# Editing an antibody Fv against a Prevent-host-death protein

The target is a Prevent-host-death protein from Bacteroidota.

Target sequence: MNFPLYIYYELLIRLSAIDSELGEYLSTSQNDEVCILKTTNGRLVVPTEILKRQFEAPDLISTAELTELAKAFEANYQQD

Starting heavy chain (HC) and light chain (LC), each numbered sequentially: VH: EVQLEESGPELVRPGTSVKISCKASGYTFTDYHIGWVKQRPGHGFEWIGDIDPEYDIATNNEKFRGKAILTADTSSSTAYMQLSSLTSEDSAVYFCARKEHHTDSYEYWGQGTSVTVSS VL: DIVLTQAAFSNPVTLGASASISCRSSKSLVFPYEGTMLYWYLQKPGQSPQLLIYQVSNRASGAPDRFSGSGSGTDFTLRISRVEAEDVGVYYCAQILENPPTFGGGTKLEIK

Modelled complex:
Amino acid sequence: MNFPLYIYYELLIRLSAIDSELGEYLSTSQNDEVCILKTTNGRLVVPTEILKRQFEAPDLISTAELTELAKAFEANYQQD
Amino acid sequence: EVQLEESGPELVRPGTSVKISCKASGYTFTDYHIGWVKQRPGHGFEWIGDIDPEYDIATNNEKFRGKAILTADTSSSTAYMQLSSLTSEDSAVYFCARKEHHTDSYEYWGQGTSVTVSS
Amino acid sequence: DIVLTQAAFSNPVTLGASASISCRSSKSLVFPYEGTMLYWYLQKPGQSPQLLIYQVSNRASGAPDRFSGSGSGTDFTLRISRVEAEDVGVYYCAQILENPPTFGGGTKLEIK
């Protein structure tokens, strides 16, 4: 179920082309259903199935799917 | 300061289970993953997995799937690892460590928990 | 899995001399997005591991400046200038390029 590290970076790069404010990679955690991709500016919730397509067939992820993921970005700013 | 305090040594019989705790202090527990690493004499270190306490999501080494279950309790700032169906191969020192952002390295480590499986 | 190979023992060194510890990876650890994903840990006798070097050559917080790292995509060296008694322990290289992260077998530093 784990993917090579470059898969998370490549997906983040694709999403950053839609929303340049997503930030830089910090960490990932994932189970069979969902991946939490955390960045310096917040987090993305990515279905594991999309990561599988990014690994196996990235062209099968539609622009609409990428746009929905980017729109669901949750800015995770904590007041320090 | 960041501290990880593991539970004490375990002497257990084959076929049983054991649960090791790792209590975190000095930082916001849900901001960082906790990794678990096995050390046997002569075998070096083996990564078991990481737990994300914010979402309770464990990322497991396939070698330890079914052997080790990683959980976290945010109310007590404590990560847990349960080892099941113990054999002599599970006798080791088990460390928890905080996974650092960006670098994914382990900078802060618990003191280690010795597990001895004997008949 | 990526295999990291280290000799079990360094050549014994005198206090104040330099030591070198080698690590060889079964696969290139170059990561185009962040550099090369090779790390060094020290485990002193009776202690938990401590991070010394991340991403080949960057010293971790608290690591003395007499520790330095270098290497290519598969061959890496940790150098210790002016070895001190407190440097005794086992040095492990580690990689996180691919899951599972893996560690070398460790190299024990010996002082004459």
């Amino acid at each position: 179920m784990n993917f090579p590290l470059y898969i998370y970076y490549e997906l983040l790069i694709r999403l950053s082309a839609i929303d340049s404010e997503l930030g830089e990679y910090l960490s990932t955690s994932q189970n069979d259903e969902v991946c939490i991709l955390k960045t310096t500016n917040g987090r993305l919730v990515v279905p594991t199935e999309i990561l599988k397509r990014q690994f196996e067939a990235p062209d099968l992820i539609s622009t609409a799917e990428l746009t929905e993921l980017a729109k669901a970005f949750e800015a995770n700013y904590q007041q320090d | 300061e960041v501290q990880l305090e593991e539970s004490g040594p375990e002497l257990v019989r084959p076929g049983t289970s054991v649960k090791i705790s790792c209590k975190a202090s000095g930082y916001t527990f849900t901001d960082y993953h906790i990794g678990w690493v096995k050390q046997r004499p002569g075998h070096g270190f083996e990564w078991i997995g990481d737990i994300d306490p914010e979402y309770d999501i464990a990322t497991n080494n396939e070698k330890f799937r079914g052997k080790a279950i990683l959980t976290a309790d945010t109310s007590s700032s404590t990560a847990y690892m349960q080892l099941s169906s113990l054999t002599s191969e599970d006798s080791a020192v088990y460390f928890c460590a905080r996974k650092e952002h960006h670098t994914d390295s382990y900078e802060y480590w618990g003191q280690g928990t010795s597990v001895t499986v004997s008949s | 899995d990526i295999v990291l190979t280290q000799a079990a023992f360094s050549n014994p060194v005198t206090l104040g001399a330099s030591a070198s510890i080698s690590c060889r990876s079964s696969k290139s650890l170059v990561f185009p997005y962040e550099g090369t994903m090779l790390y060094w840990y020290l485990q002193k006798p009776g202690q938990s591991p401590q991070l010394l070097i991340y991403q080949v050559s960057n010293r971790a917080s608290g690591a003395p400046d007499r520790f330095s790292g270098s290497g290519s995509g598969t061959d890496f060296t940790l150098r210790i200038s002016r070895v001190e008694a407190e440097d005794v322990g086992v040095y492990y290289c580690a990689q996180i390029l691919e899951n599972p992260p893996t560690f070398g077998g460790g190299t024990k530093l010996e002082i004459k």

Every structure and outcome here is a model's prediction about the interface, and none is a laboratory measurement.

## HC H101Y

HC His101, in CDR-H3, rests against the target's Leu26. With tyrosine there, the mutant scores about level with the starting design, which stays.

The larger ring also reaches target Ser27 and Gln79, but HC His102 and Asp104 lose their hydrogen bonds to target Tyr25. The gains and losses may cancel.

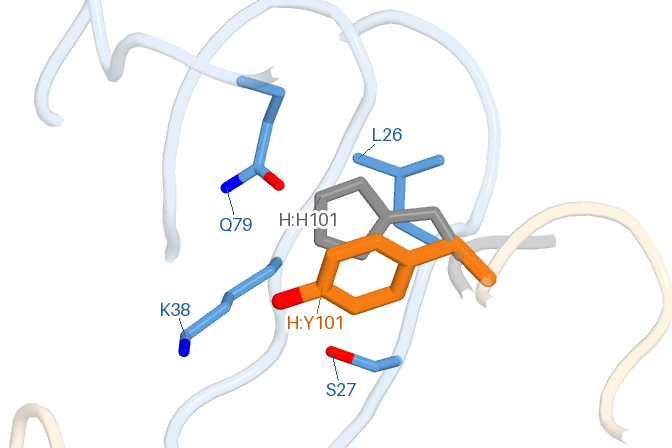
HC H101Y near target Leu26, Ser27 and Gln79, with the old side chain in gray, the new one in orange and target residues in blue. Here and below, any dashes link polar atoms that lie close in one sampled model; the description keeps to bonds found in a majority of the models.

## HC H101F and LC Y33V

HC His101 touches target Leu26, while LC Tyr33 lies along a target helix, covering Tyr6, Tyr9, Glu10 and Ile13 and hydrogen bonding to Glu10. This mutant underperforms in silico and is dropped.

HC Phe101 contacts Leu26 and Ser27, but CDR-H3 loses hydrogen bonds to Tyr25 and Leu26. LC Val33, short and without a hydroxyl, reaches only Tyr9. Either loss could be responsible.

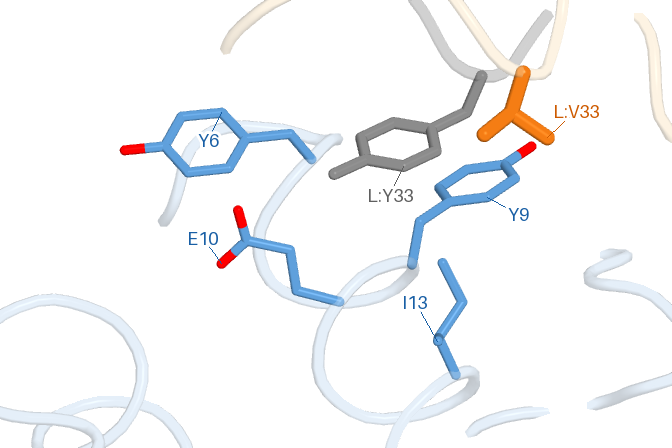
LC Y33V beside target Tyr6, Tyr9, Glu10 and Ile13.

## HC Y55R and I57L

In CDR-H2, Tyr55 sits against target Ile36, Lys38 and Arg43, with a hydrogen bond to Arg43. Ile57 covers target Ser29, Gln30, Asn31 and Ile36. By the model, the mutant is far less likely to bind, so neither edit is kept.

It cannot be placed reliably on the target. Arginine would bring positive charge toward Lys38 and Arg43, and leucine branches differently from isoleucine, but both explanations are conjecture.

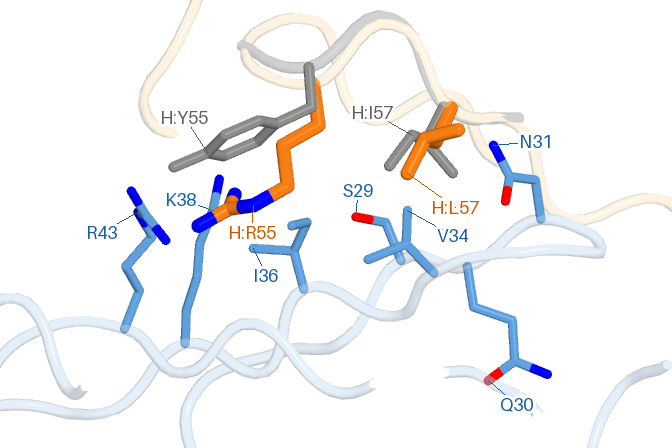
HC Y55R and I57L laid onto the earlier design's pose, near target Ser29, Ile36, Lys38 and Arg43.

## HC E54R and D104W

HC Glu54 forms a salt bridge with target Lys38, and HC Asp104 hydrogen bonds to target Tyr25. The score hardly moves, and the starting design remains in place.

Arg54 gives up the salt bridge and leans on target Tyr77. Trp104 lies against Tyr25 and hydrogen bonds to the Leu26 backbone, while HC His101 and His102 lose their hold on that stretch. This looks like an even trade, though one edit could be masking the other.

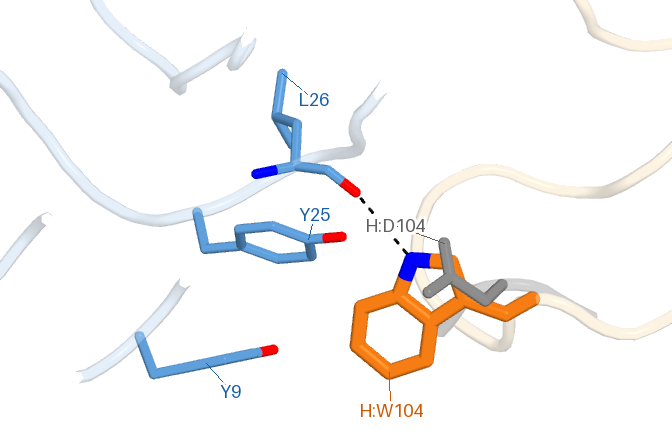
HC D104W with target Tyr9, Tyr25 and Leu26.

## HC I57V

This edit trims one carbon from HC Ile57, which touches target Ser29, Gln30, Asn31 and Ile36. The mutant outperforms the start in silico and becomes the best design so far.

Val57 keeps Ser29, Gln30 and Asn31 but falls short of Ile36 in this model, and HC Asp104 now also nestles against Tyr25. Valine retains isoleucine's branch next to the backbone, so it may fill the same space with less crowding.

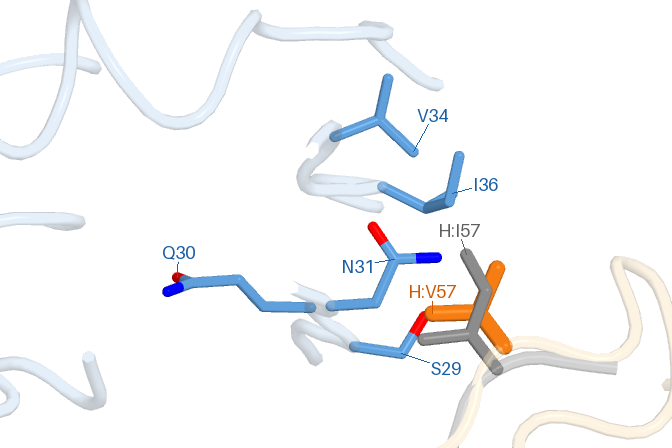
HC I57V among target Ser29, Gln30, Asn31 and Ile36.

## HC V57H and H102M

HC Val57 lies over target Ser29, Gln30 and Asn31, and HC His102 makes a backbone-to-backbone hydrogen bond with target Leu26. The pair of edits proves far inferior by the score and is discarded.

The model finds no dependable arrangement for the complex. A polar ring may fit poorly where valine sat, although the methionine could also contribute.

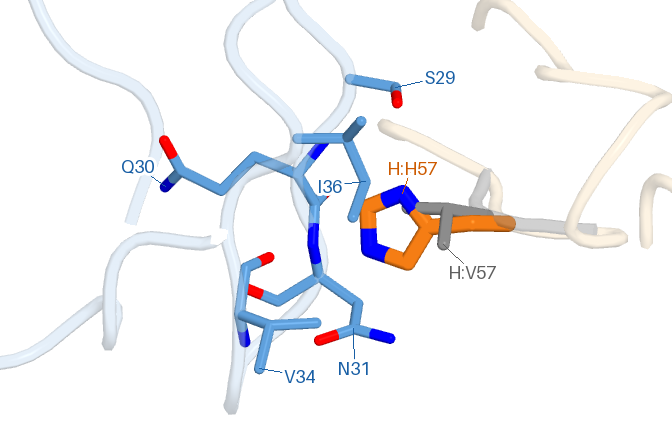
HC V57H laid onto the earlier design's pose, near target Ser29, Gln30, Asn31 and Ile36.

## HC V57A

Alanine removes the branches of HC Val57, the residue covering target Ser29 through Asn31. In silico, this mutant underperforms the best design so far by a wide margin, and valine stays.

Ala57 only grazes Ser29 and Gln30. HC His33 also leaves target Thr28 and Ser29, and HC Thr59 loses its hydrogen bond to the Gln30 backbone. Position 57 seems to need enough bulk to seat its neighbors on this strand.

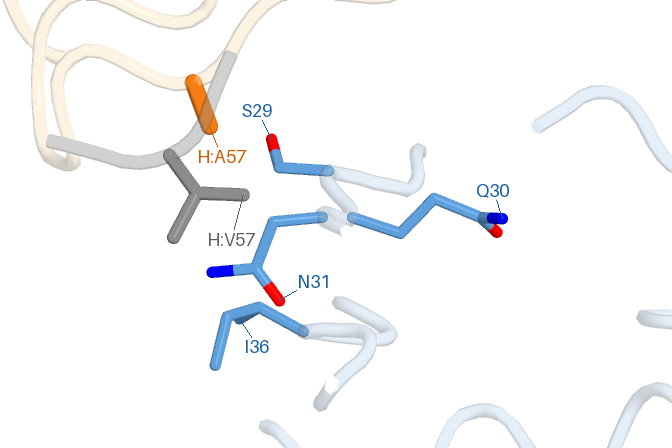
HC V57A beside target Ser29, Gln30 and Asn31.

## HC A58T and H102V

HC Ala58 just brushes target Gln30 and Asn31, while HC His102 pairs its backbone with that of target Leu26. The model rates the mutant less likely to bind, and it is set aside.

Thr58 is as peripheral as alanine was. Val102 keeps the backbone bond and adds side-chain contact with Leu26. However, HC Asp104 no longer nestles against Tyr25, and LC Tyr33 loses its bond to Glu10. Those indirect losses may matter, but cannot be assigned to either edit.

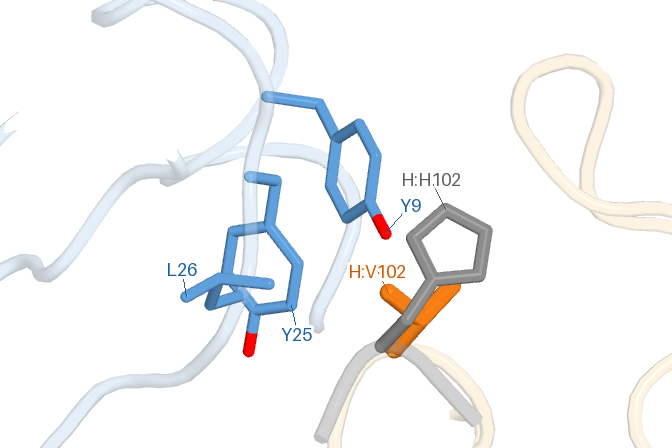
HC H102V near target Tyr25 and Leu26.

## HC V57S and LC N99Y

HC Val57 covers target Ser29 through Asn31, and LC Asn99, in CDR-L3, touches target Asn2. By the score, the result is far inferior, and both edits are left behind.

LC Tyr99 still touches Asn2. HC Ser57 trades valine's packing for a hydrogen bond to the Gln30 backbone, which HC Thr59 no longer makes. HC Asp31 also ends up near the like-charged target Asp80. The resemblance to V57A suggests that serine is too small, though it is not tested alone.

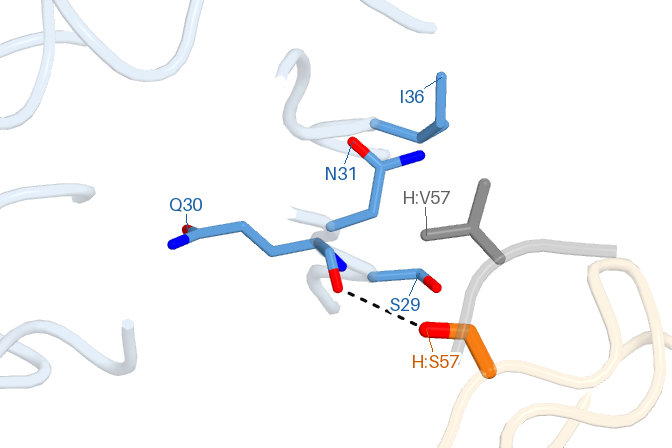
HC V57S with target Ser29, Gln30 and Asn31.

## HC D104L and LC V56A

HC Asp104 touches and hydrogen bonds to target Tyr25, whereas LC Val56 has no consistent contact with the target. The mutant is more likely to bind, by the model, and takes over as the best design so far with both edits.

HC Leu104 settles against target Leu5, Tyr25 and Ser27, and LC Glu34 gains a hydrogen bond to target Tyr9. LC Ala56 stays clear of the interface. Leucine plausibly suits this largely nonpolar patch better than a carboxylate does, but the alanine may help indirectly.

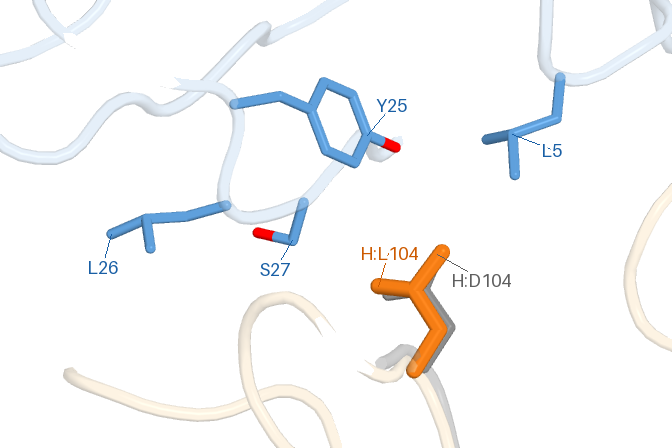
HC D104L among target Leu5, Tyr25 and Ser27.

## HC E54D and T59F

HC Glu54 pairs with target Lys38, and HC Thr59 hydrogen bonds to the backbone of target Gln30. This combination underperforms heavily in silico and is not carried forward.

Asp54 preserves the salt bridge and adds a hydrogen bond to target Tyr77. Phe59, lacking a hydroxyl, loses the Gln30 bond and touches Asn2 instead. HC His33 and Val57 also lose contacts along the Thr28 to Asn31 stretch. The bulky ring is the likelier cause, though not an isolated one.

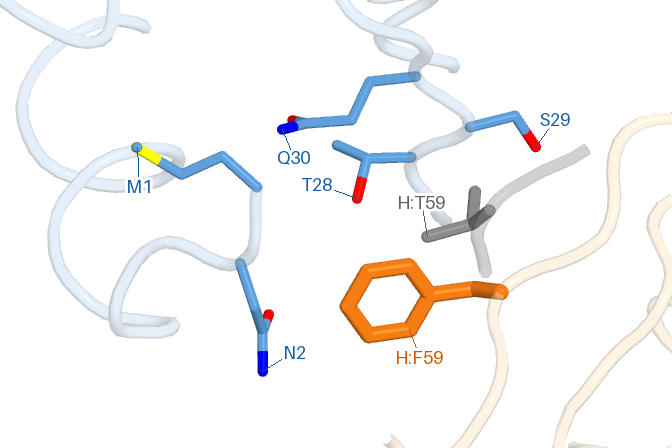
HC T59F near target Asn2, Ser29 and Gln30.

## HC D52Q and T59S

HC Asp52 touches and hydrogen bonds to target Ser29 and forms a salt bridge with Lys38. HC Thr59 bonds to the Gln30 backbone. The mutant comes out far less likely to bind in the model, leaving the best design so far unchanged.

Its position on the target is too uncertain to read contacts from. Serine keeps a hydroxyl, whereas glutamine is longer than aspartate and uncharged, so suspicion falls mainly on D52Q.

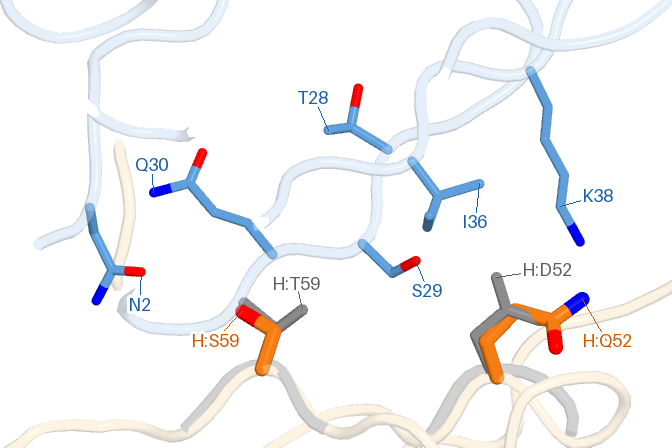
HC D52Q and T59S laid onto the earlier design's pose, near target Ser29, Gln30 and Lys38.

## LC I96G

LC Ile96, in CDR-L3, makes only glancing contact with target Leu5. Removing its side chain leaves the score about the same, and the edit is not adopted.

Gly96 is similarly marginal. LC Asn99 gains a hydrogen bond to target Asn2 and LC Tyr33 picks up Tyr6, while LC Glu98 leaves Pro4. The isoleucine apparently adds little to the interface.

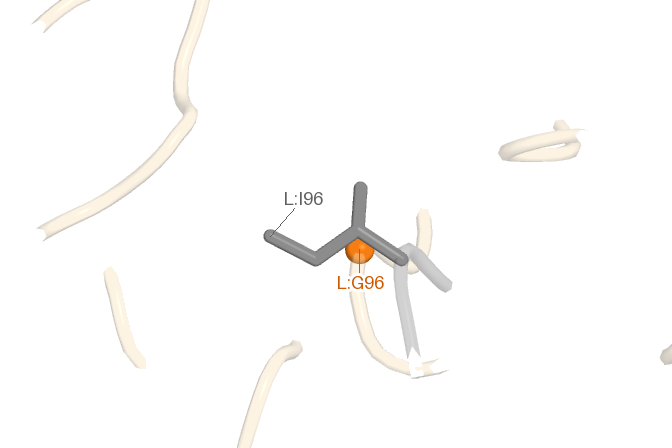
LC I96G, with no target residue close enough to be drawn.

## LC Y33N and I96M

LC Tyr33 lies against target Tyr9, Glu10 and Ile13 and hydrogen bonds to Glu10, while LC Ile96 skims Leu5. The score marks this mutant as greatly inferior, so it is dropped.

Neither new residue holds a contact with the target, and HC Leu104 slips off Tyr25. Together with the Y33V mutant, this suggests that the helix needs tyrosine's reach and broad face, although both mutants carry a second edit.

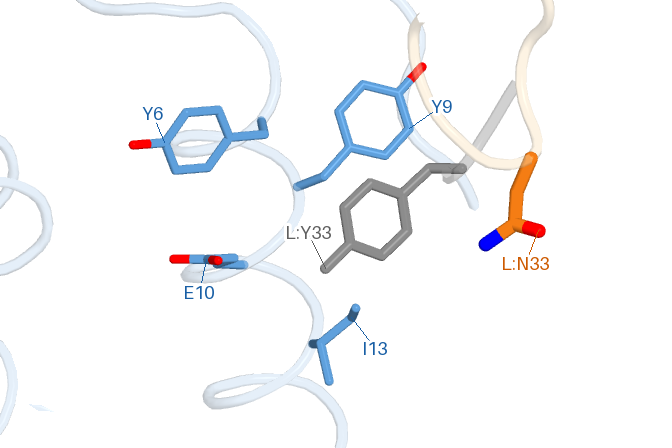
LC Y33N facing target Tyr9, Glu10 and Ile13.

## HC D52N and LC L97Y

HC Asp52 links target Ser29 and Lys38, and LC Leu97 shares a backbone-to-backbone hydrogen bond with target Leu5. The mutant underperforms sharply in silico, and neither edit survives.

The model settles on no trustworthy pose. Asparagine has nearly the shape of aspartate without the charge, which points to the Lys38 salt bridge, as the D52Q mutant did. The larger LC Tyr97 could also be disruptive.

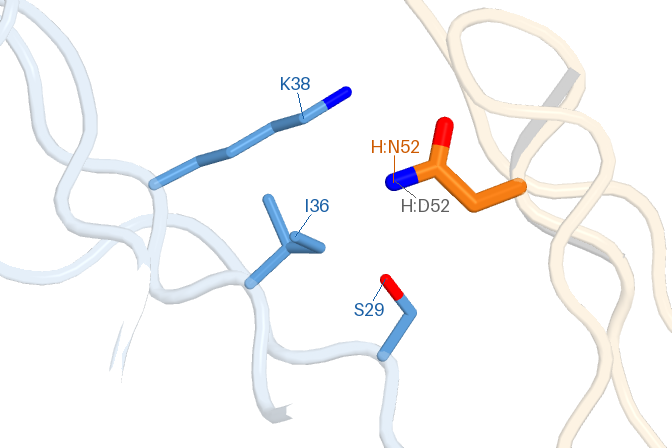
HC D52N laid onto the earlier design's pose, near target Ser29, Ile36 and Lys38.

## HC H33N and H102E

HC His33, in CDR-H1, rests on target Thr28 and Ser29, and HC His102 bonds to target Leu26 through its backbone. The mutant is superior by the score and becomes the best design so far, keeping both edits.

Asn33 hydrogen bonds to the Thr28 backbone, a natural role for a small amide beside a strand. Glu102 has no lasting target contact, and HC Leu104 loses Leu5. The new bond may explain the gain, but the contacts leave glutamate's part unclear.

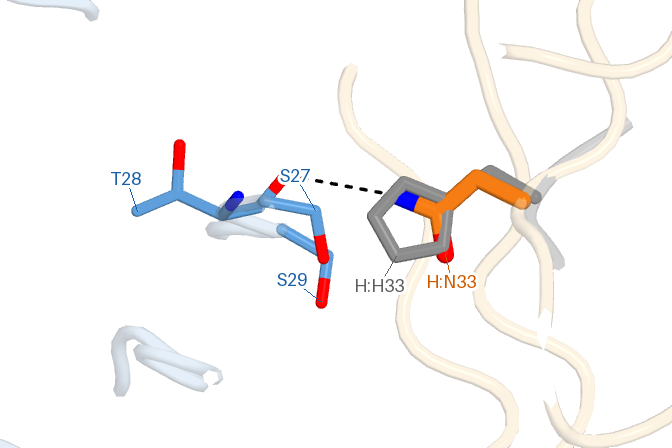
HC H33N beside target Ser27, Thr28 and Ser29.

## LC P32I and E34K

LC Pro32 has no regular contact with the target, while LC Glu34 touches and hydrogen bonds to target Tyr9. By the model, the mutant is about as likely to bind as the best design so far, which stands.

Ile32 also stays off the target, and Lys34 only brushes Tyr9. The glutamate's bond therefore looks dispensable, unless the isoleucine compensates.

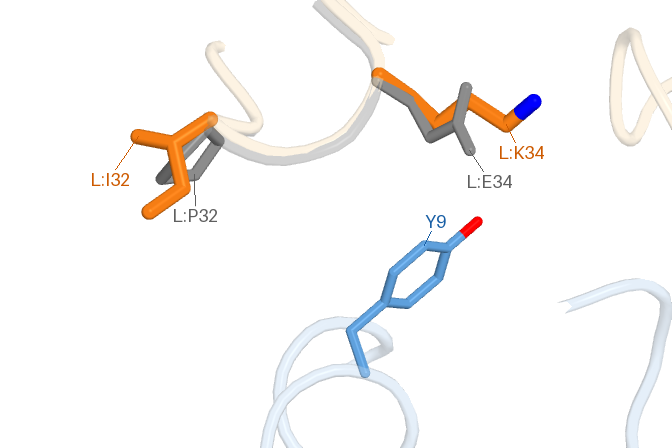
LC P32I and E34K near target Tyr9.

## The final design

The best design overall carries HC H33N, I57V, H102E and D104L, plus LC V56A. It far outperforms the start in silico, and the model is confident in its interface.

Final sequences: VH: EVQLEESGPELVRPGTSVKISCKASGYTFTDYNIGWVKQRPGHGFEWIGDIDPEYDVATNNEKFRGKAILTADTSSSTAYMQLSSLTSEDSAVYFCARKEHETLSYEYWGQGTSVTVSS VL: DIVLTQAAFSNPVTLGASASISCRSSKSLVFPYEGTMLYWYLQKPGQSPQLLIYQASNRASGAPDRFSGSGSGTDFTLRISRVEAEDVGVYYCAQILENPPTFGGGTKLEIK

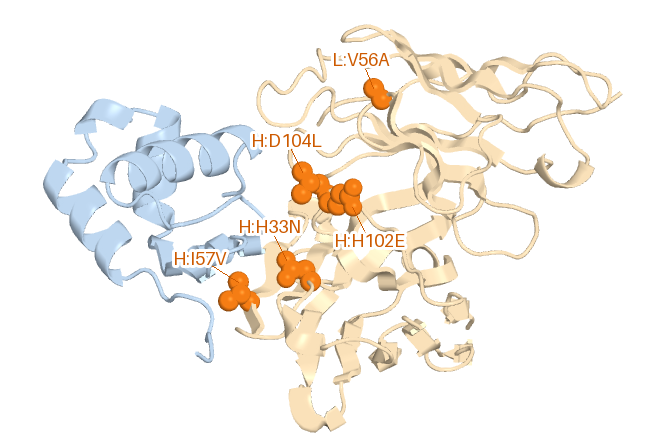
The whole final complex, with the target in pale blue, the binder in pale orange and side chains that differ from the start as orange spheres.

## What this target wants from a binder

The predictions favor a close fit between CDR-H2 and the target's strands. The clearest preference, supported by single edits, is at HC 57: valine does better than isoleucine, and alanine does far worse. Most other lessons come from paired edits and are less certain.

Around target Lys38 and Arg43, the model favors a short acid at HC 52 and tyrosine at HC 55. HC Glu54 pairs with both basic residues in the final design, though it appears more replaceable. Small polar side chains, HC Asn33 and Thr59, suit the backbone of target Thr28 and Gln30, and nonpolar HC Leu104 suits Tyr25.

On the target's helix, LC Phe31 covers Leu5, Tyr6 and Tyr9, and the predictions favor keeping LC Tyr33 against Tyr9, Glu10 and Ile13. HC 101 and LC 32, 34 and 96 accept some changes without apparent benefit.

The computed outcomes argue against neutralizing HC Asp52, placing positive charge at HC 55, putting tiny or polar residues at HC 57, adding a bulky ring at HC 59, and shortening LC Tyr33.